# Editing a nanobody against ALG13

Target, the UDP-N-acetylglucosamine transferase subunit ALG13 of Nematocida ausubeli: MRLVITTGSFGFNQLIDRIILSIDIISLQYNEIYIQYGMKEPESLKNLCLDGIPVRIHKVRYYSDINEFVMGADLIITHGGTGTVISLLGNTSLLGNIPFIVIPNKELINNHQVEYCDSISSDIFVSDLDSVVNDILKGGVQKRRLGLSESLWAEEIMPYL

Starting nanobody (VHH): EVQLVESGGGLVQPGGSLRLSCAASGRTSRLNEVGWFRQAPGQEREFVALIVWSSGGTDYSDSAKGRFTISRDNAKNTVYLQMNSLKPEDTGVYFCAADLIGPKLGLYWGQGTQVTVSS

Computed backbone of the complex, before any changes:
């Protein structure tokens, strides 16, 4: 299976470090991993030694087209930046039902990003650094159709607010 | 495409203040995240502060917290970095960087503005 990890233009090294730390376990399910690392390549990725682990790692700083980069993925892990999430949501008919997990960058104190992730958590699978490896090993989550979750939330939630 | 032009750099004494500006032009309706980075001679470029254009959410490096404030003016498509309590180790070229919402990922960089903190 193919795992795709995006970290935005500025990067999210803690997410990449967490994935690399558990690469031997993750490789049991995902034999191909694409890592987009952004502005600065983390040392864990730069110095990665696979030592007979049966996985192919493809790393890039930036992709030229997100649709091409995530094509054929079985699971997408993303840093939860508003622009990246909007890009993934904005073209659901091309991406189909590829599951994606949002990992907010909580080390950076950011009230608005925390509020954004909280507001979408029931529509999109939002997780954290401590849980991300376990979520990957579960083979992803139930796929959500983009737009369907948004309209169902409006109809189901608004009567009770 | 977006173009970024920094201004406001200069020479200042330790403990002084400067305000940097980053004016964006071009496809500014697609601005996503805008940040400030700095580079001392012989050093790698390091993160200083970041603002999320749509929400106004901000982020700071450990060295910037409590001394620097990033802000934006949506009407002018301009990002500011207010730098207070400046130290000699803050000396360097300050670069503005931005990305855009869209299928392509990457950073647009300004040309930089020099900040020198010297007694």
């Amino acid at each position: 299976m193919r795992l795709v990890i995006t970290t935005g233009s500025f990067g999210f090294n803690q997410l990449i470090d967490r994935i690399i730390l558990s690469i031997d376990i993750i490789s049991l399910q995902y034999n191909e991993i694409y890592i987009q690392y952004g502005m600065k390549e983390p040392e864990s990725l730069k110095n990665l030694c696979l030592d007979g682990i049966p996985v192919r790692i493809h790393k890039v700083r930036y992709y030229s087209d997100i649709n091409e980069f995530v094509m054929g993925a079985d699971l997408i892990i993303t840093h939860g930046g508003t622009g990246t999430v909007i890009s993934l949501l904005g073209n659901t008919s091309l991406l189909g039902n590829i599951p994606f997990i949002v990992i907010p960058n909580k080390e950076l104190i950011n009230n608005h990003q925390v509020e954004y992730c909280d507001s979408i958590s029931s529509d999109i699978f939002v997780s954290d650094l401590d849980s991300v490896v376990n979520d990957i090993l579960k083979g992803g989550v139930q796929k959500r159709r983009l737009g369907l979750s948004e309209s169902l939330w409006a109809e189901e939630i608004m009567p009770y607010l | 495409e977006v173009q970024l032009v920094e201004s406001g750099g200069g020479l200042v004494q330790p403990g002084g203040s400067l305000r940097l500006s980053c004016a964006a032009s071009g496809r500014t309706s697609r601005l996503n995240e805008v940040g400030w980075f700095r580079q001392a001679p012989g050093q790698e470029r390091e993160f200083v502060a970041l603002i999320v254009w749509s929400s106004g959410g901000t982020d700071y490096s450990d060295s910037a917290k409590g001394r620097f404030t990033i802000s934006r003016d949506n009407a002018k498509n301009t990002v500011y970095l207010q730098m207070n309590s400046l130290k000699p180790e803050d000396t360097g070229v300050y670069f503005c960087a931005a990305d855009l919402i869209g299928p392509k990922l990457g950073l647009y960089w300004g040309q930089g503005t020099q900040v020198t903190v010297s007694s």

The site includes the target's Gly8–Phe10 loop, Met39 and Lys40, Tyr62–Ile66, Gly81–Ser87, Asn105–Gln113 and Tyr160. Initially, the binder's CDR3 lies across Ser9 and Tyr62–Ile66, while its framework meets Phe10, Met39 and Lys40. Numbering is sequential along each chain, not an antibody scheme.

All structures here are computed models, and all binding outcomes are predictions drawn from them. Each candidate edits the reference, the best design so far.

## 1. Positions 57 and 105

Problem: How does Gly57→Arg/Leu105→Trp affect binding?

Solution: It is predicted to weaken binding greatly, and no reliable pose emerges. The binder's Gly57 only grazes the target, but its Leu105 nestles among target Gly8, Ser9, Gln36, Tyr62 and Tyr63. Tryptophan may be too bulky there, though either edit could be responsible.

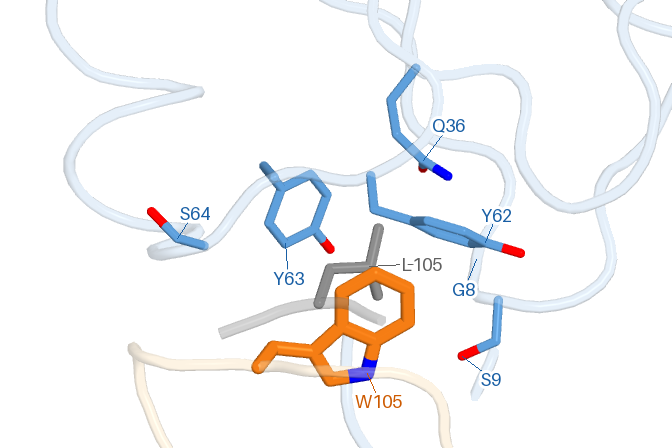
Leu105→Trp near target Gln36, Tyr62 and Tyr63, with the old side chain gray, the new one orange and target residues blue. Each close-up shows one of several predicted models, with close polar atoms joined by dashes; only those that persist from model to model count as bonds in the text.

## 2. Positions 97 and 102

Problem: What follows from Ala97→Trp/Gly102→Thr?

Solution: The candidate is expected to be a far weaker binder, with no dependable placement. In CDR3, Ala97 brushes target Phe10, and Gly102 hydrogen-bonds through its backbone to target Ser87. Tryptophan may crowd the interface, or threonine may restrict a bend that glycine allows.

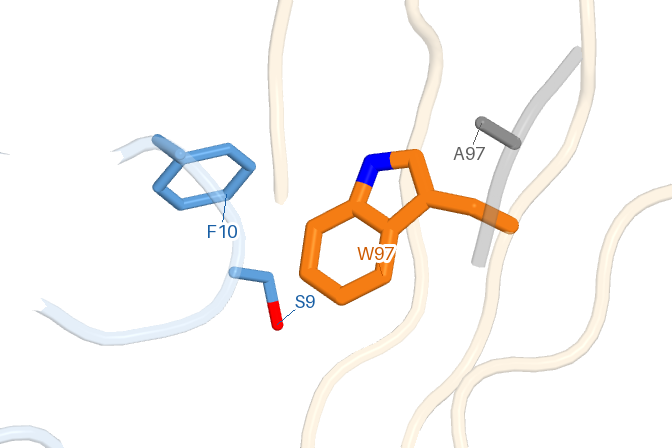
Ala97→Trp beside target Ser9 and Phe10.

## 3. Positions 55 and 105

Problem: What does Ser55→Ile/Leu105→Glu do?

Solution: The modelled interaction gets much weaker, and the pose is uncertain. The binder's Ser55 hardly reaches target His112. The likelier cause is glutamate, which would put a charge where leucine lies against the target's tyrosines.

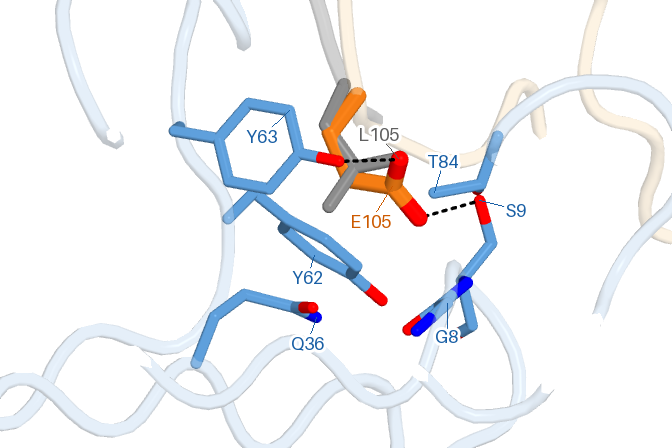
Leu105→Glu near target Gln36, Tyr62 and Tyr63.

## 4. Positions 99 and 103

Problem: How does Asp99→Tyr/Pro103→Met fare?

Solution: It is predicted to diminish binding sharply, leaving no trustworthy pose. The binder's Asp99 hydrogen-bonds to target Ser9, while its Pro103 rests on target Asp65 and makes a backbone hydrogen bond with Ile66. Losing either the compact carboxylate or proline's rigidity could unsettle CDR3.

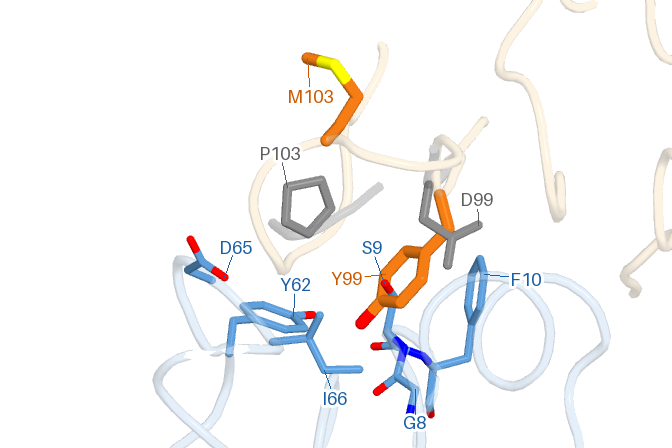
Asp99→Tyr/Pro103→Met laid onto the reference pose, near target Ser9, Asp65 and Ile66.

## 5. Positions 52 and 54

Problem: What is the effect of Val52→Thr/Ser54→Arg?

Solution: The modelled interaction gets stronger, and this becomes the reference. Both original CDR2 residues only skim target Thr82. Thr52 makes no lasting contact, but the long Arg54 reaches target Tyr160, lying against it and forming a hydrogen bond. That contact plausibly explains the gain, although the edits are not tested separately.

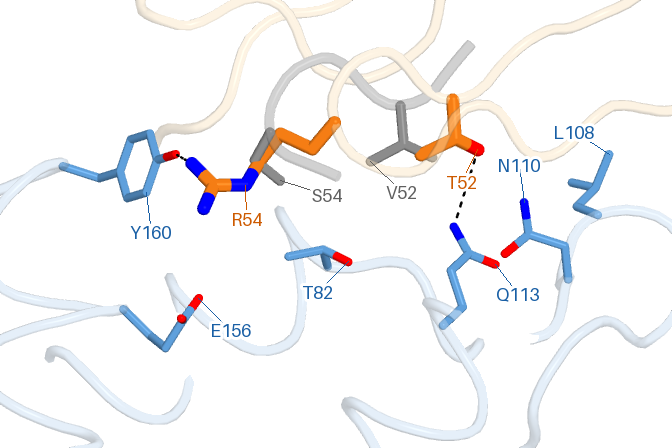
Val52→Thr/Ser54→Arg near target Thr82, Glu156 and Tyr160.

## 6. Positions 57 and 105

Problem: What happens with Gly57→Asn/Leu105→Lys?

Solution: A much weaker binder is expected, and the model cannot place it reliably. The binder's Gly57 has little contact to lose. Lysine offers a hydrocarbon stem, but its charged tip may suit the space by target Tyr62 and Tyr63 no better than glutamate does.

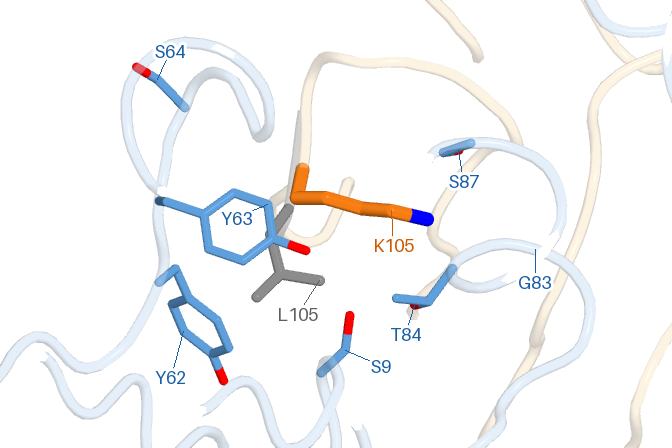
Leu105→Lys near target Ser9, Tyr62 and Tyr63.

## 7. Positions 55 and 99

Problem: How does Ser55→Asn/Asp99→Glu compare with the reference?

Solution: It is predicted to weaken binding. Asn55, like serine, merely grazes target His112. Glu99 keeps the hydrogen bond to target Ser9 and adds one to its backbone, but the binder's Leu107 loses target Met39. The longer acid may nudge CDR3 out of position.

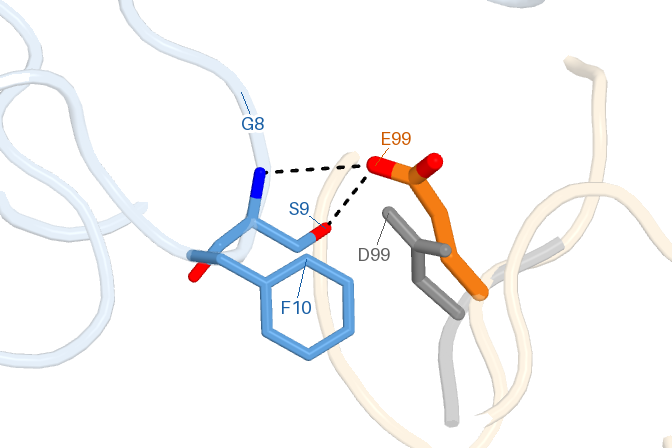
Asp99→Glu beside target Gly8, Ser9 and Phe10.

## 8. Positions 50 and 57

Problem: What comes of Leu50→Tyr/Gly57→Val?

Solution: The modelled interaction gets weaker. Val57 gains contact with target His112, but Tyr50 meets target Leu108 instead of Phe10, leucine's partner. The binder's Gly106 also loses its hydrogen bond to target Ser9, and its Leu107 leaves Met39. The new peripheral contacts apparently cannot repay these central losses.

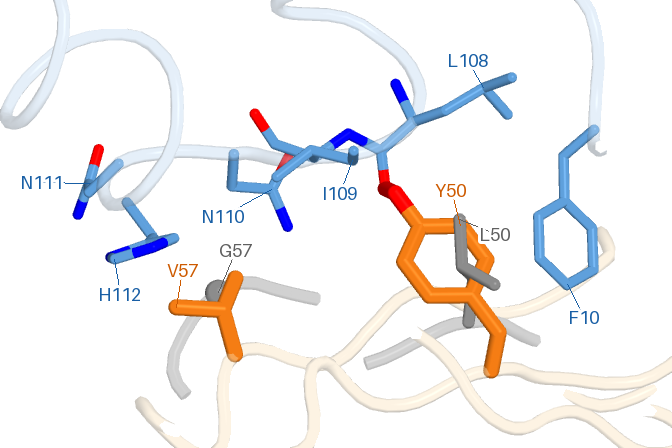
Leu50→Tyr/Gly57→Val near target Phe10, Leu108 and His112.

## 9. Positions 99 and 105

Problem: What does Asp99→Tyr/Leu105→Asn mean for binding?

Solution: Binding is predicted to weaken greatly, with no credible pose. Tyrosine replaces the small acid that bonds to target Ser9. Asparagine is near leucine in size but polar, so it probably sits less well against target Tyr62 and Tyr63.

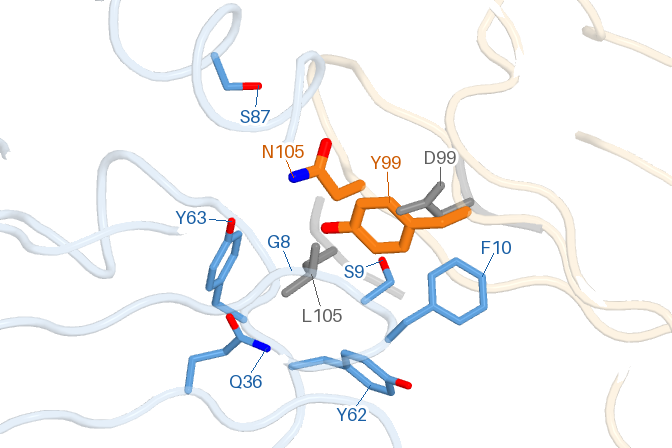
Asp99→Tyr/Leu105→Asn laid onto the reference pose, near target Ser9, Tyr62 and Tyr63.

## 10. Positions 54 and 56

Problem: Where does Arg54→Pro/Gly56→Leu leave the design?

Solution: It is expected to be a weaker binder. Pro54 gives up arginine's hold on target Tyr160 and only brushes Glu156, while position 56 still finds no steady partner. The binder's Trp53 picks up Tyr160, but its Arg30 loses that residue and its Ile101 loses target Ile86. Both edits restrict the backbone and may reshape CDR2.

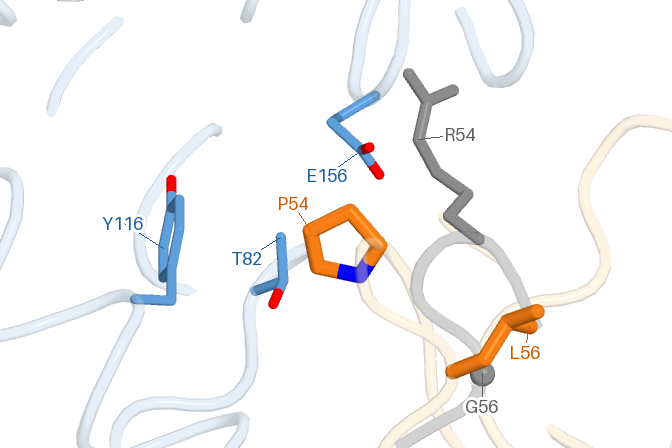
Arg54→Pro/Gly56→Leu near target Thr82 and Glu156, with the old binder laid onto the new pose.

## 11. Positions 52 and 54

Problem: What results from Thr52→Asp/Arg54→Val?

Solution: The pair is predicted to boost binding and is carried forward. The pose shifts. Where threonine had no steady partner, Asp52 hydrogen-bonds to the side chain and backbone of target Thr82 and lies against Lys106. Val54 trades target Tyr160 for Thr82.

The binder's Glu33 gains a salt bridge with target Lys106 and its Phe47 meets Phe10. These gains seem to outweigh binder Arg30 and Ile101 again losing target Tyr160 and Ile86.

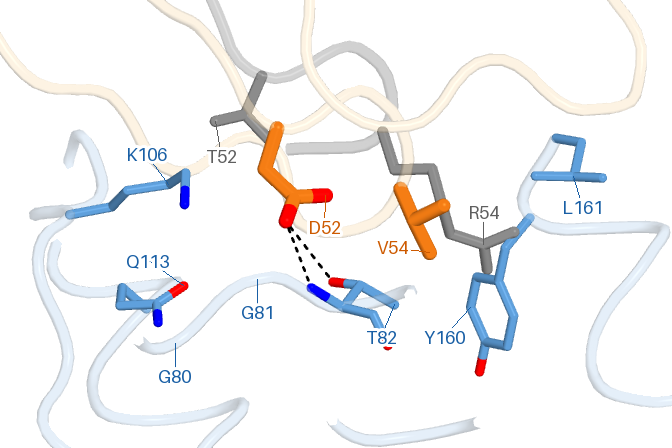
Thr52→Asp/Arg54→Val near target Thr82, Lys106 and Tyr160.

## 12. Positions 59 and 104

Problem: How does Asp59→Ile/Lys104→Ala change things?

Solution: The candidate is expected to be a stronger binder and becomes the reference. Ile59 settles against target Asn105 and Lys106, which aspartate only skims, perhaps by covering lysine's hydrocarbon stem. Ala104 keeps the contact with target Ser64, suggesting that a long side chain is unnecessary. The binder's Ile101 gains target Tyr160, while its Phe47 loses Phe10.

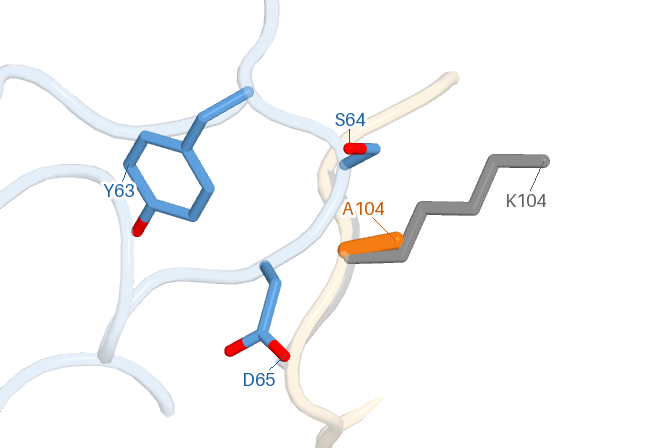
Lys104→Ala beside target Tyr63, Ser64 and Asp65.

## 13. Positions 54 and 101

Problem: What does Val54→Leu/Ile101→Leu bring?

Solution: The modelled interaction is about unchanged, so the reference stays. In the reference, Val54 touches both target Thr82 and Tyr160; Leu54 keeps only Thr82. Leu101 keeps target Tyr160 but loses Gly83. These similar hydrophobic side chains seem to be tolerated.

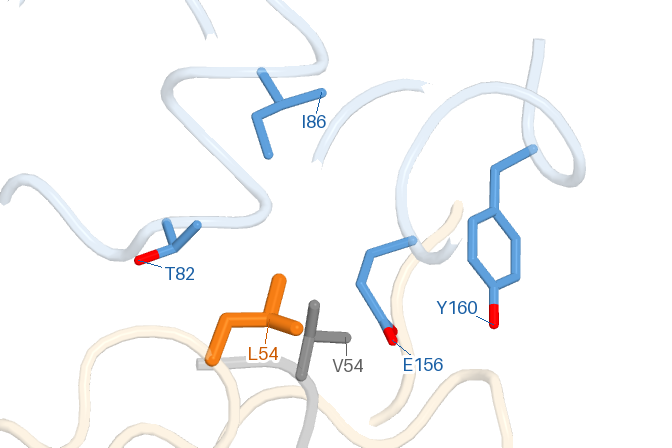
Val54→Leu near target Thr82 and Tyr160.

## 14. Positions 52 and 59

Problem: How does Asp52→Glu/Ile59→Thr perform?

Solution: It is predicted to diminish binding. Glu52 retains the hydrogen bonds to target Thr82 and adds a salt bridge with Lys106. However, the smaller, more polar Thr59 hardly reaches target Asn105 and Lys106, and the binder's Ile101 loses Gly83. The lost packing may matter more than the added charge pair.

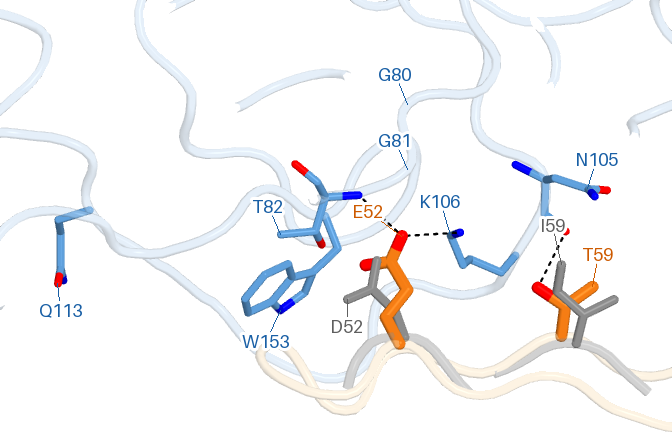
Asp52→Glu/Ile59→Thr near target Thr82, Asn105 and Lys106.

## 15. Positions 35 and 54

Problem: What is the outcome of Gly35→Trp/Val54→Phe?

Solution: The modelled interaction gets far weaker. Phe54 keeps valine's partners. Trp35 presses against target Ser9, Phe10 and Met39, where glycine only grazes Phe10. Despite new contacts elsewhere, the binder's Glu33 and Phe37 lose Phe10, and its Glu44 loses the salt bridge with target Lys40. Tryptophan may wedge the framework away.

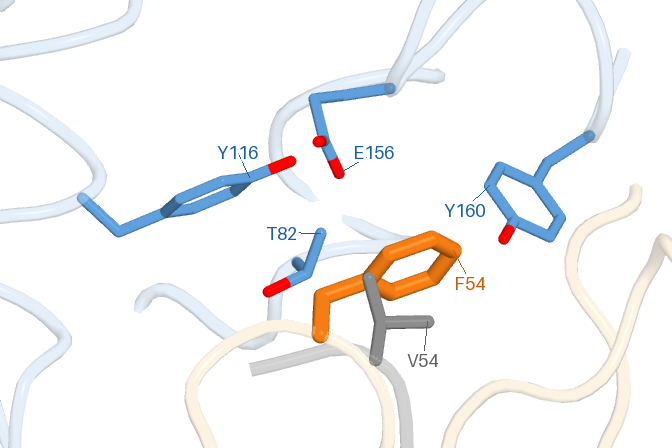
Val54→Phe near target Thr82 and Tyr160.

## 16. Positions 99 and 105

Problem: What should we expect from Asp99→Leu/Leu105→Glu?

Solution: The edits are predicted to weaken binding severely, and no reliable pose is found. Leu99 has no side-chain group to hydrogen-bond with target Ser9, while Glu105 brings charge to the target's tyrosines. Both positions probably end up with unsuitable chemistry.

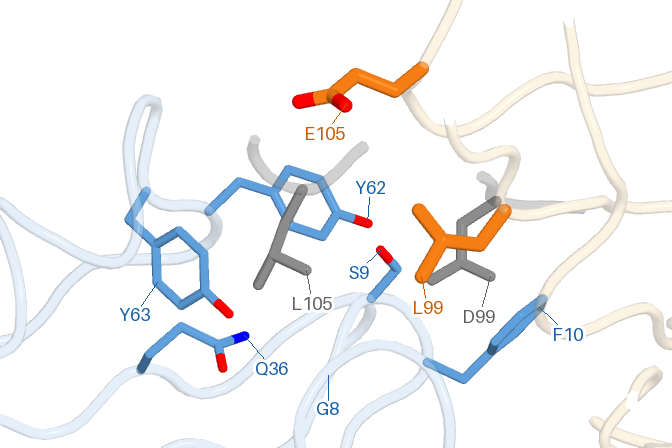
Asp99→Leu/Leu105→Glu laid onto the reference pose, near target Ser9, Tyr62 and Tyr63.

## 17. Positions 35 and 54

Problem: What effect does Gly35→Met/Val54→Met have?

Solution: A weaker binder is expected. Met54 keeps target Thr82 but loses Tyr160, and Met35 rests on Phe10. The binder gains contacts, including a hydrogen bond from Glu33 to target Ser9, but suffers the same Phe10 and Lys40 losses as with Trp35. That repetition points to crowding at position 35.

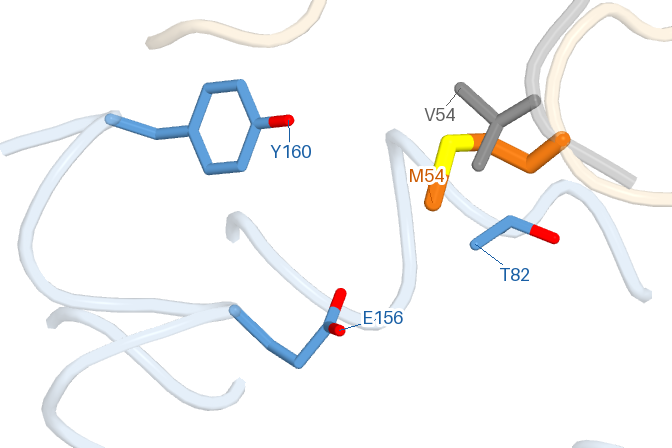
Val54→Met near target Thr82, Glu156 and Tyr160.

## The best design

Candidate 12 is the best overall, differing from the start by Val52→Asp/Ser54→Val/Asp59→Ile/Lys104→Ala. It is expected to be a much stronger binder, though its modelled interface carries only moderate confidence.

Final sequence: EVQLVESGGGLVQPGGSLRLSCAASGRTSRLNEVGWFRQAPGQEREFVALIDWVSGGTIYSDSAKGRFTISRDNAKNTVYLQMNSLKPEDTGVYFCAADLIGPALGLYWGQGTQVTVSS

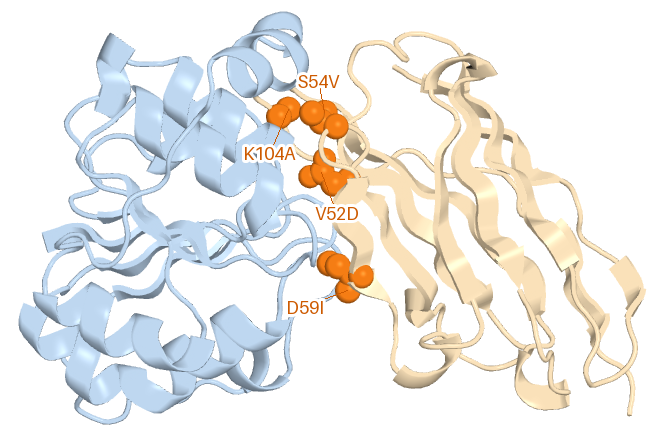
The whole final complex, with the target pale blue, the binder pale orange and side chains that differ from the start as orange spheres.

## What this target wants

Because edits come in pairs, single-position preferences are inferences. In CDR3, the predictions favor a short acid at 99 for target Ser9 and leucine at 105 against target Tyr62 and Tyr63. They also favor keeping Gly102 and Pro103, while alanine suffices at 104. Binder Phe37, Leu50, Leu107 and Trp109 provide hydrophobic cover for target Phe10 and Met39, with Glu44 pairing with Lys40.

In CDR2, the predictions favor aspartate at 52 for target Thr82, a modest hydrophobic side chain at 54, and isoleucine at 59 against target Asn105 and Lys106. The binder's Glu33 supplies a counter-charge for that lysine.

They disfavor bulk at binder positions 35 and 97, charged, polar or oversized replacements at 105, and new contacts made at the expense of those around target Ser9, Phe10, Met39 and Lys40.